Antibody Fv substitutions against the Ktedonobacter phage transcriptional regulator AlpA

Target, AlpA from Ktedonobacter: MSKLKRKVAVVESVFLTVKDVADLFQVDRSTVYNWMYYAGLPSMRVGRRSRRFERSQIEAWAKSREG

Starting heavy and light chains, each numbered sequentially: VH: QVQLQESGPGLVKPSETLSLTCTVSGGSIDSIGYYWGWIRQPPGKGLEWIGSIIDAEYINYNPSLKSRVTISVDTSKNQFSLKMNSMTAADTAVYYCARIHQVPSPYSPGGYINYIDYWGQGTLVTVSS VL: QSALTQPPSVSGAPGQRVAISCTGSSANIGAGYGVHWYQQLPRTAPKLLIYGNDQRPSGVPDRFSGSQSGTSASLVITGLQPEDEADYFCQSRDKSLDANVFGTGTKVTVL

Predicted structure:
Amino acid sequence: MSKLKRKVAVVESVFLTVKDVADLFQVDRSTVYNWMYYAGLPSMRVGRRSRRFERSQIEAWAKSREG
Amino acid sequence: QVQLQESGPGLVKPSETLSLTCTVSGGSIDSIGYYWGWIRQPPGKGLEWIGSIIDAEYINYNPSLKSRVTISVDTSKNQFSLKMNSMTAADTAVYYCARIHQVPSPYSPGGYINYIDYWGQGTLVTVSS
Amino acid sequence: QSALTQPPSVSGAPGQRVAISCTGSSANIGAGYGVHWYQQLPRTAPKLLIYGNDQRPSGVPDRFSGSQSGTSASLVITGLQPEDEADYFCQSRDKSLDANVFGTGTKVTVL
């Protein structure tokens, strides 16, 4: 019955850098850019030239690519 | 079509800092799938990769030069730059800027290849007192 | 710092076949990043000749071909022309250095 009353997910999320994602999946940073460009890896832009990644979104993305 | 043009001084004194700029025309420095790189070639010798940049999260340097080199981007001017400290006669070379194209690898799932698809004309930098 | 090894020079008469080897390691050519080739005519910037081991960009004649096997690559020029006299460089990524490496370069002379 109750609808979503507030946006709480952002507070609970851990935001990762390109390097953090590379380390998490044990790949180089160029692979992370390849995934953003061509494989639908979700990211958010922060400022002019920075990227951040929400941990739960990238883990869901990785699970959807198993096959 | 994309064009790259190096600019900067042709003569640098020993121990001083080289500062070069590459102006990109016919395309945006923010285009997805591209790195922006610097390569040098001493007269009569081979090519040496210096480094490349995508954004604040990816700057990559030749390990042998890393302590002296800074590569940066000015998106508002559609330019990227090279600074190299502590220049010596051994650093006399033609300096090229380059665009590097990254695409998915045809050889491995989830992999990539990248290659230089455009080179600047090159600019000779001489280190002499 | 590592470089990919190429013969310093090769030569051939017009119409002949020449081959240029590019020898690396499991950290670069053997890691599957693709091998790229650049042609540098006298007093000019290099230009892309072959990418991804064997792919020819538009405008490159089909007498240029590339291949890769194991930790080595090869560029073959058939029907050698006077205008093919140039320096040729291979290039790969190297995972140990987390960097790009060029070959030592090969001068092709047309006799």

All structures and outcomes here were computed, so each verdict rests on a prediction rather than an experiment.

The first mutant changed heavy G to P at position 33 and I to L at position 54. Predicted binding was reduced. Proline rested against target Y37 and Y38, which glycine had only grazed, while leucine kept isoleucine's contact with target Y33 and its backbone hydrogen bond to target R49. Nearby, heavy Y58 gained a hydrogen bond to target S30 and heavy E57 lost contact with target V18. The effects of the two substitutions could not be separated, and the starting design remained the parent sequence.

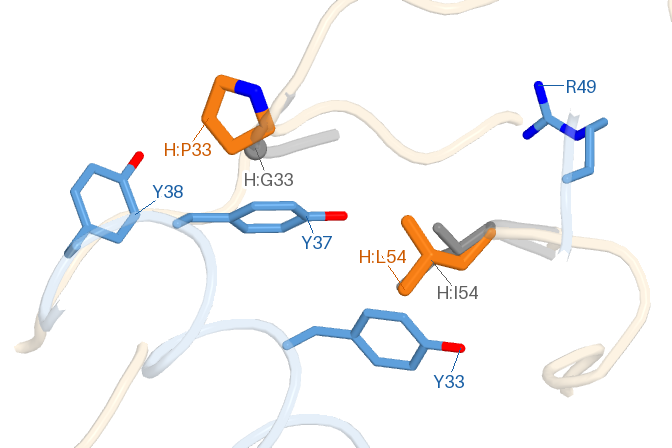
Heavy G33P and I54L beside target Y33, Y37, Y38 and R49, with old side chains in gray, new ones in orange and target residues in blue. These views use one predicted model apiece and draw its polar contacts as dashes; the text follows the consensus of the predictions, so the two can differ.

In CDR-H3, heavy V to Y at position 103 was paired with Y to L at position 112. The mutant was a much poorer predicted binder and could not be placed reliably on the target. Valine had only brushed target N34 and Y38, but heavy Y112 had hydrogen-bonded to target D28 and lain against D28, S30, T31 and N34. Leucine lacks both the hydroxyl and the flat ring, although the added bulk at 103 may also have mattered.

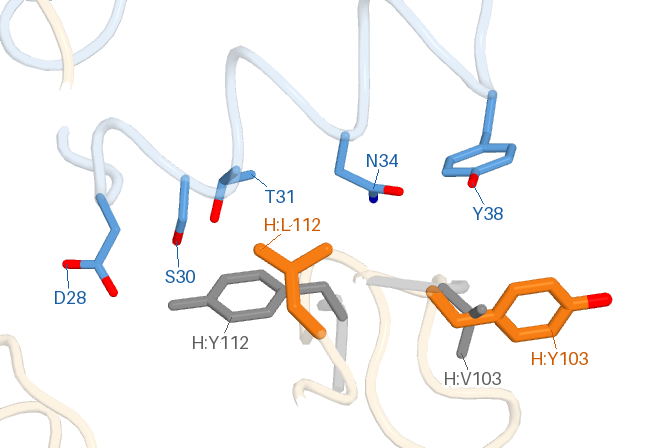
Heavy V103Y and Y112L with target D28, S30, T31, N34 and Y38.

Heavy Y to A at position 112, made alone, reduced predicted binding sharply and left the docking uncertain. A methyl group could hardly span the target surface from D28 to N34 or replace the hydrogen bond. Losing this tyrosine was therefore enough to unsettle the modelled complex.

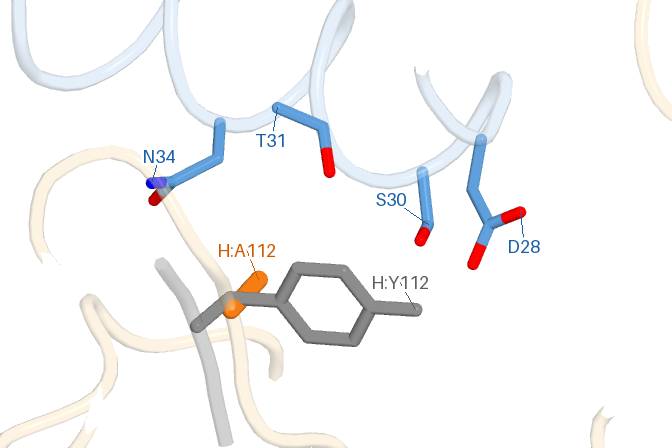
Heavy Y112A with target D28, S30, T31 and N34.

With heavy Y to Q at position 112, predicted binding was also greatly reduced, again without a dependable binding mode. Glutamine can donate a hydrogen bond, so polarity alone seemed insufficient. Tyrosine's rigid ring probably both covered the surface and aimed its hydroxyl at target D28.

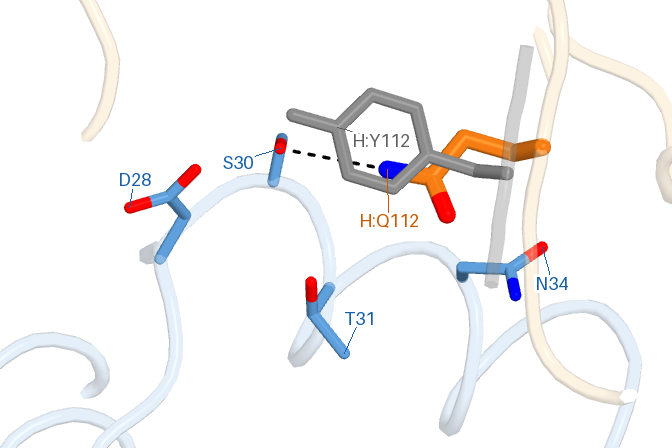
Heavy Y112Q with target D28, S30, T31 and N34.

Heavy G to P at position 33 was next combined with E to D at position 57. Predicted binding was improved. Proline again lay against target Y37 and Y38, a plausible fit because its ring packs well on aromatic faces. Aspartate preserved glutamate's contact with target V18, backbone hydrogen bond to R29 and salt bridge with R52, and added a hydrogen bond to the backbone of target R51. The shorter side chain may have seated its carboxylate better against that strand, but the gain belonged to the pair. Both substitutions entered the parent sequence.

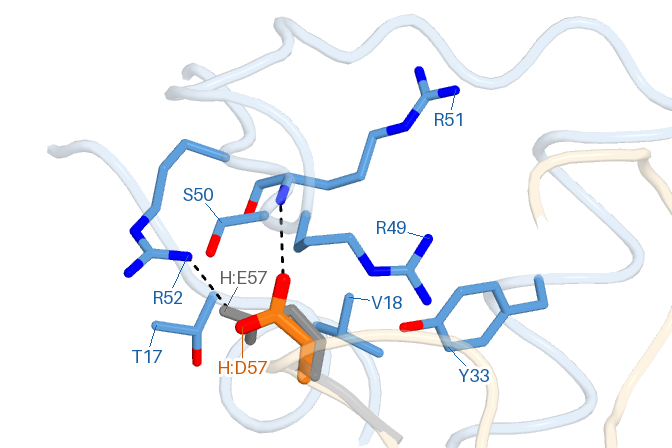
Heavy E57D with target V18, R49, S50, R51 and R52.

Heavy P to L at position 33, together with A to G at position 56, gave a far poorer predicted binder. Leucine still reached target Y37 and Y38, but glycine lost the main-chain hydrogen bond that alanine had made with target R49. Heavy D55 and D57 also shed contacts, and new ones from heavy D30 and I32 did not compensate. Glycine may have loosened CDR-H2, or the larger leucine may have shifted the fit.

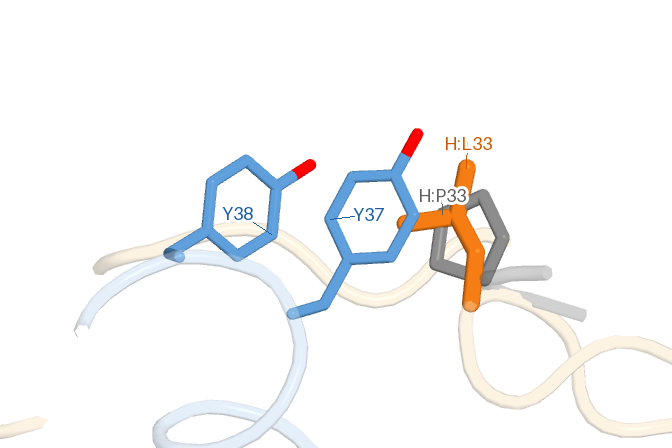
Heavy P33L with target Y37 and Y38.

On its own, heavy I to L at position 54 greatly reduced predicted binding. Leucine stayed on target Y33, but the backbone hydrogen bond to target R49 disappeared, as did the contact between heavy D57 and target V18. Heavy Y58 gained a hydrogen bond to target S30. The two side chains are the same size, so isoleucine's branching close to the backbone probably helped shape the loop.

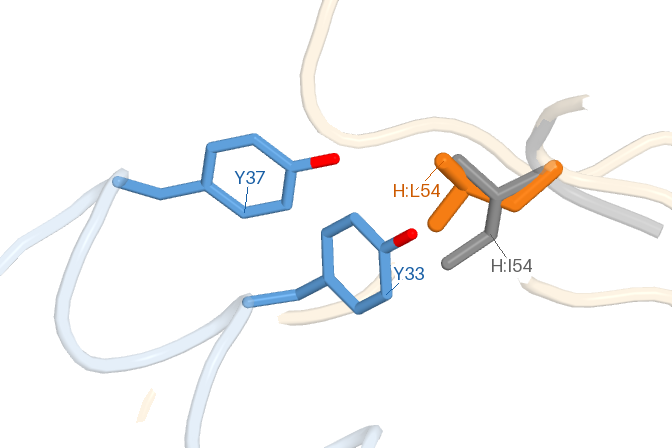
Heavy I54L with target Y33 and Y37.

The mutant with heavy F in place of P at position 104 was a much poorer predicted binder, with no reliable placement. Proline had rested on target Y38. Phenylalanine could in principle stack there, but it is larger and removes proline's backbone restraint, and either difference might have disturbed CDR-H3.

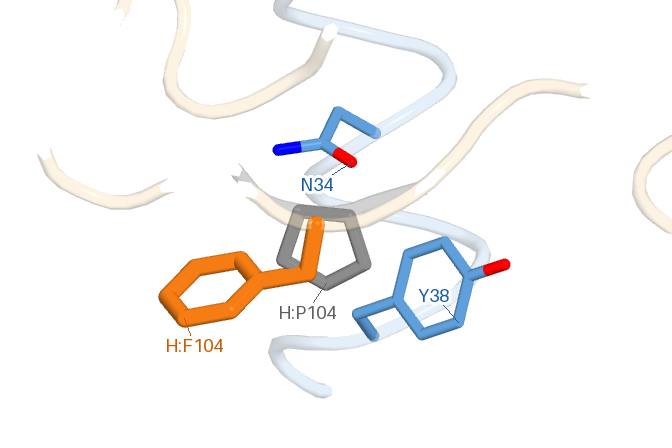
Heavy P104F laid onto the parent's pose, with target N34 and Y38.

Heavy D to N at position 30 left predicted binding essentially unchanged. Salt bridges with target R48 and R49 gave way to a hydrogen bond with R49, and heavy T75 no longer touched target R48. The charge seemed dispensable, perhaps because exposed ion pairs compete with water. The parent sequence kept aspartate.

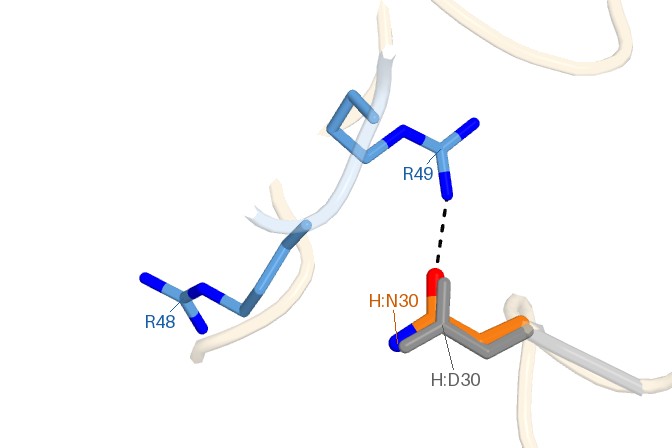
Heavy D30N with target R48 and R49.

When heavy D to S at position 30 accompanied D to E at position 57, predicted binding was heavily reduced. Serine made no lasting target contact, and framework residues heavy V73 and T75 came away from target R49 and R48. Glutamate kept the salt bridge with target R52 but hydrogen-bonded to the backbone of target V18 instead of R51. This was consistent with a preference for the shorter acid, though lost contact around position 30 could equally have been responsible.

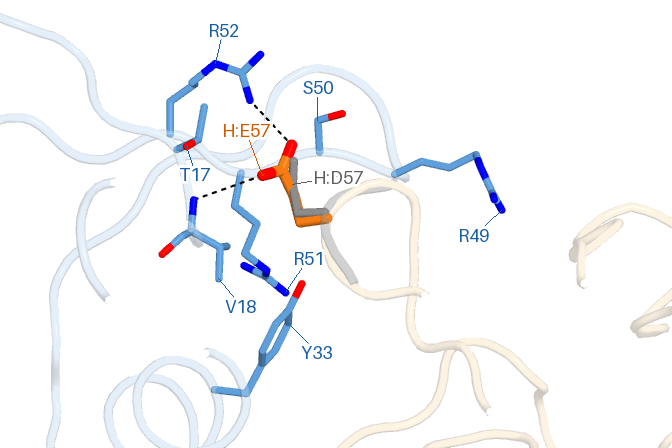
Heavy D57E with target V18, R49, S50, R51 and R52.

Heavy D to W at position 57 produced a far poorer predicted binder whose position on the target was uncertain. Aspartate had sat against target V18 while bonding to R29, R51 and R52. Tryptophan has no charge to pair with arginine and was probably too bulky for the site.

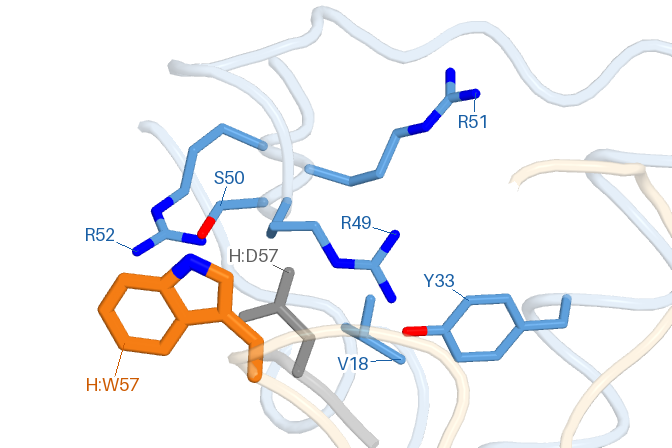
Heavy D57W laid onto the parent's pose, with target V18, R49, R51 and R52.

Another mutant carried heavy D to I at position 55 and Y to R at position 112. Predicted binding was greatly reduced, and no trustworthy complex emerged. Isoleucine's side chain could not reproduce aspartate's hydrogen bond to target Y33. Arginine might have paired with target D28, but it lacks tyrosine's ring. Since replacing heavy Y112 alone had already been so costly, the result said little about position 55.

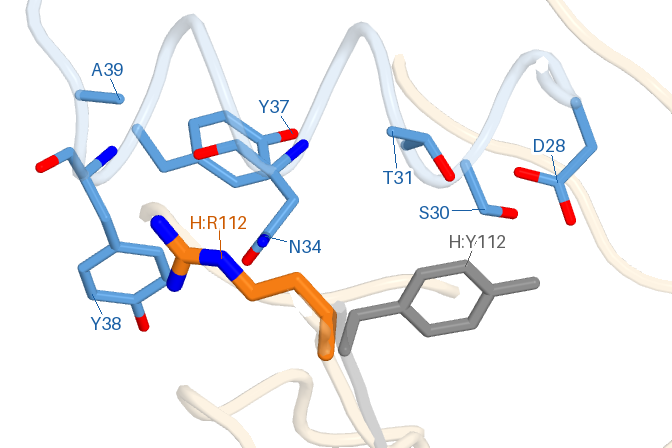
Heavy Y112R laid onto the parent's pose, with target D28, S30, T31 and N34.

After heavy I to F at position 54, predicted binding was much reduced. Like leucine in this parent sequence, phenylalanine touched target Y33 but lost the backbone hydrogen bond to target R49. A larger hydrophobic surface apparently could not stand in for isoleucine's shape.

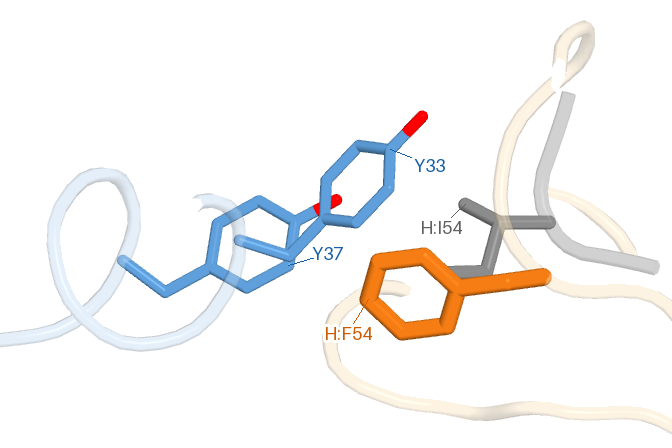
Heavy I54F with target Y33 and Y37.

Predicted binding was about the same with heavy D to Y at position 30 and H to S at position 101. Tyrosine lay against target R49 in place of the salt bridges, and heavy T75 lost its contact with target R48. Neither residue at 101 engaged the target steadily. Aromatic rings often stack on arginine, which may explain the tolerance at position 30. Neither substitution was carried forward.

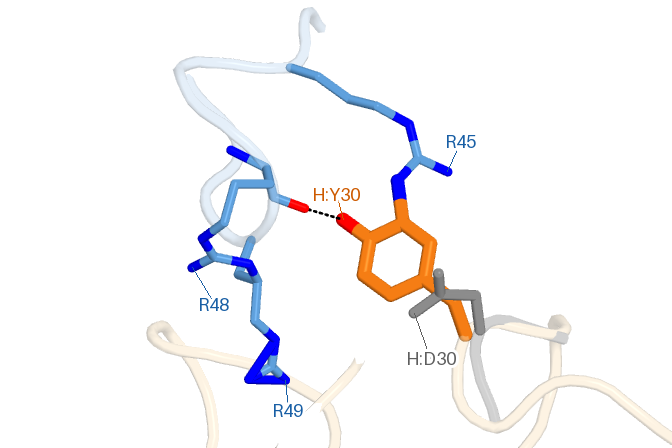
Heavy D30Y with target R45, R48 and R49.

Heavy D to S at position 55 with Q to N at position 102 made a much poorer predicted binder. Serine kept the hydrogen bond to target Y33 but no longer reached R49. Asparagine exchanged glutamine's hydrogen bond to the target S30 backbone for one to N34, and touched target Y37. Despite some new contacts nearby, heavy Y35 lost its bond to target S30, and heavy D57 lost target V18 and R29. Shortening both side chains may have shifted the fit, but neither could be singled out.

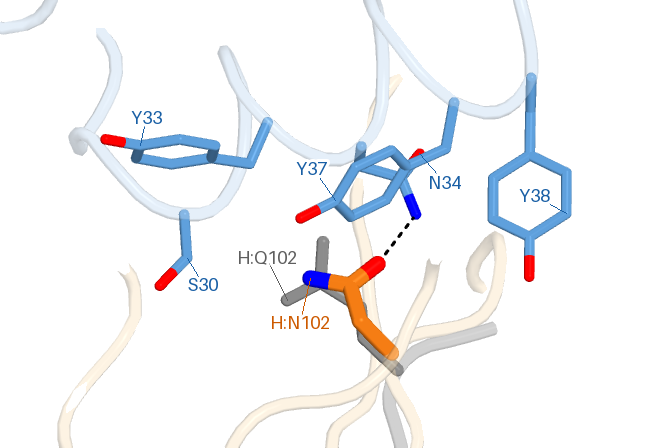
Heavy Q102N with target S30, Y33, N34, Y37 and Y38.

Heavy Q to L at position 102 gave a better predicted binder. Leucine gave up the hydrogen bond to the target S30 backbone, kept its own backbone bond to target Y38, and nestled against target Y33, N34 and Y37. Burying a nonpolar side chain beside two tyrosines on this helix was probably worth more than the lost polar contact. The substitution joined the parent sequence.

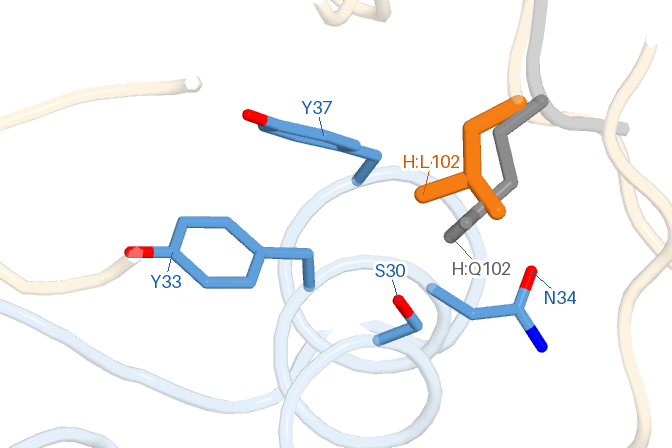
Heavy Q102L with target S30, Y33, N34 and Y37.

With heavy P to A at position 33 and Y to N at position 112, predicted binding was strongly reduced. Alanine touched target Y37 but not Y38. Asparagine hydrogen-bonded to target S30 and T31, yet made no contact with D28. Heavy L102 also left target Y37, and heavy Y35 lost its bond to target S30, while heavy D30 and I32 found new partners. The result matched the earlier losses at 112, though the smaller residue at 33 may have contributed.

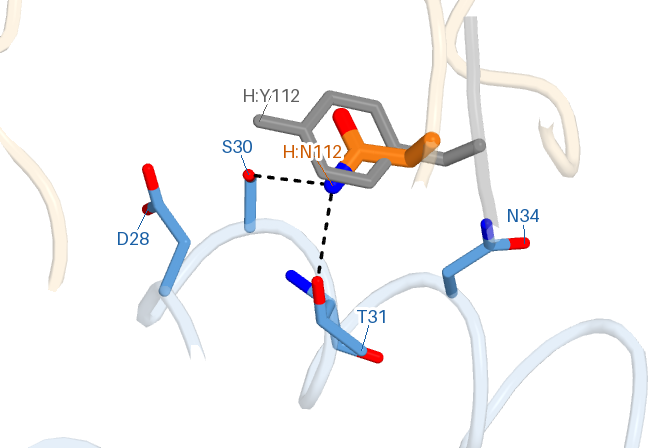
Heavy Y112N with target D28, S30, T31 and N34.

Heavy I to F at position 54 combined with G to Y at position 110 was a poorer predicted binder. Here phenylalanine retained both the contact with target Y33 and the backbone bond to R49. Glycine's backbone had hydrogen-bonded to target N34 and W35, whereas tyrosine only skimmed that surface, perhaps because its side chain prevented a close approach. Heavy Y35 also lost its bond to target S30. Phenylalanine had been costly alone, so the loss could not be assigned to position 110.

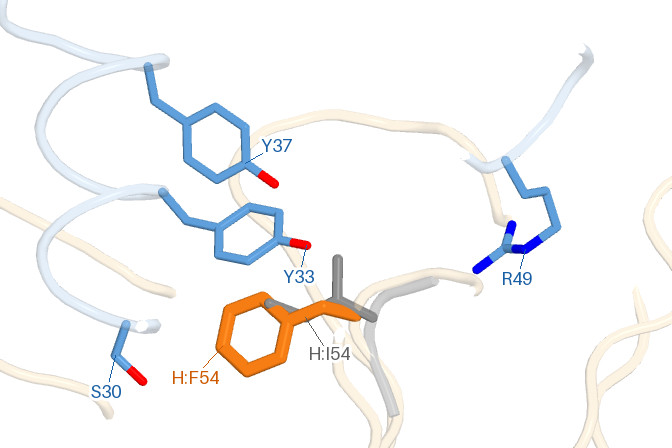
Heavy I54F with target S30, Y33, Y37 and R49.

The best design overall carried three heavy substitutions: G to P at position 33, E to D at position 57 and Q to L at position 102. It was a far better predicted binder than the starting design, with a confidently modelled interface.

Final sequences: VH: QVQLQESGPGLVKPSETLSLTCTVSGGSIDSIPYYWGWIRQPPGKGLEWIGSIIDADYINYNPSLKSRVTISVDTSKNQFSLKMNSMTAADTAVYYCARIHLVPSPYSPGGYINYIDYWGQGTLVTVSS VL: QSALTQPPSVSGAPGQRVAISCTGSSANIGAGYGVHWYQQLPRTAPKLLIYGNDQRPSGVPDRFSGSQSGTSASLVITGLQPEDEADYFCQSRDKSLDANVFGTGTKVTVL

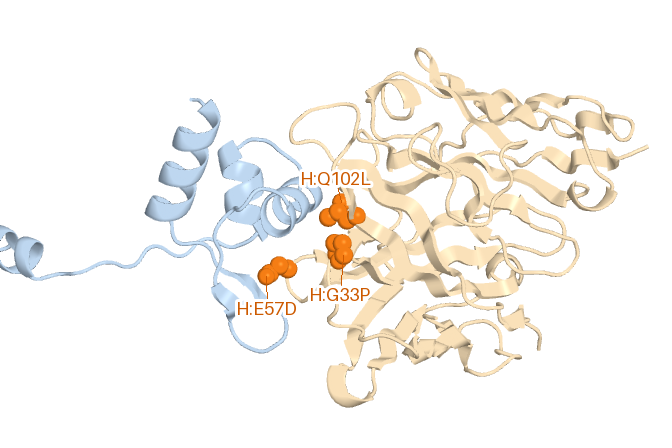
The final complex, with the target in pale blue, the binder in pale orange and side chains that differ from the start as orange spheres.

The predictions favored nonpolar contact along the target helix bearing Y33, N34, Y37 and Y38, supplied by leucine at heavy 102, isoleucine at heavy 54 and prolines at heavy 33 and 104. They strongly favored tyrosine at heavy 112, covering target D28 to N34 and hydrogen-bonding to D28, which also formed a salt bridge with light R93. At heavy 57 they favored an acid facing target R51 and R52, probably aspartate, although it was only tested against glutamate alongside other substitutions. Heavy D55, A56 and G110 made hydrogen bonds that appeared worth preserving, but none was changed alone.

Heavy 30 was more forgiving, accepting asparagine or tyrosine that still touched target R49. The changes to avoid, by these predictions, were replacing heavy Y112, putting leucine or phenylalanine at heavy 54, and introducing a large aromatic residue at heavy 57 or 104.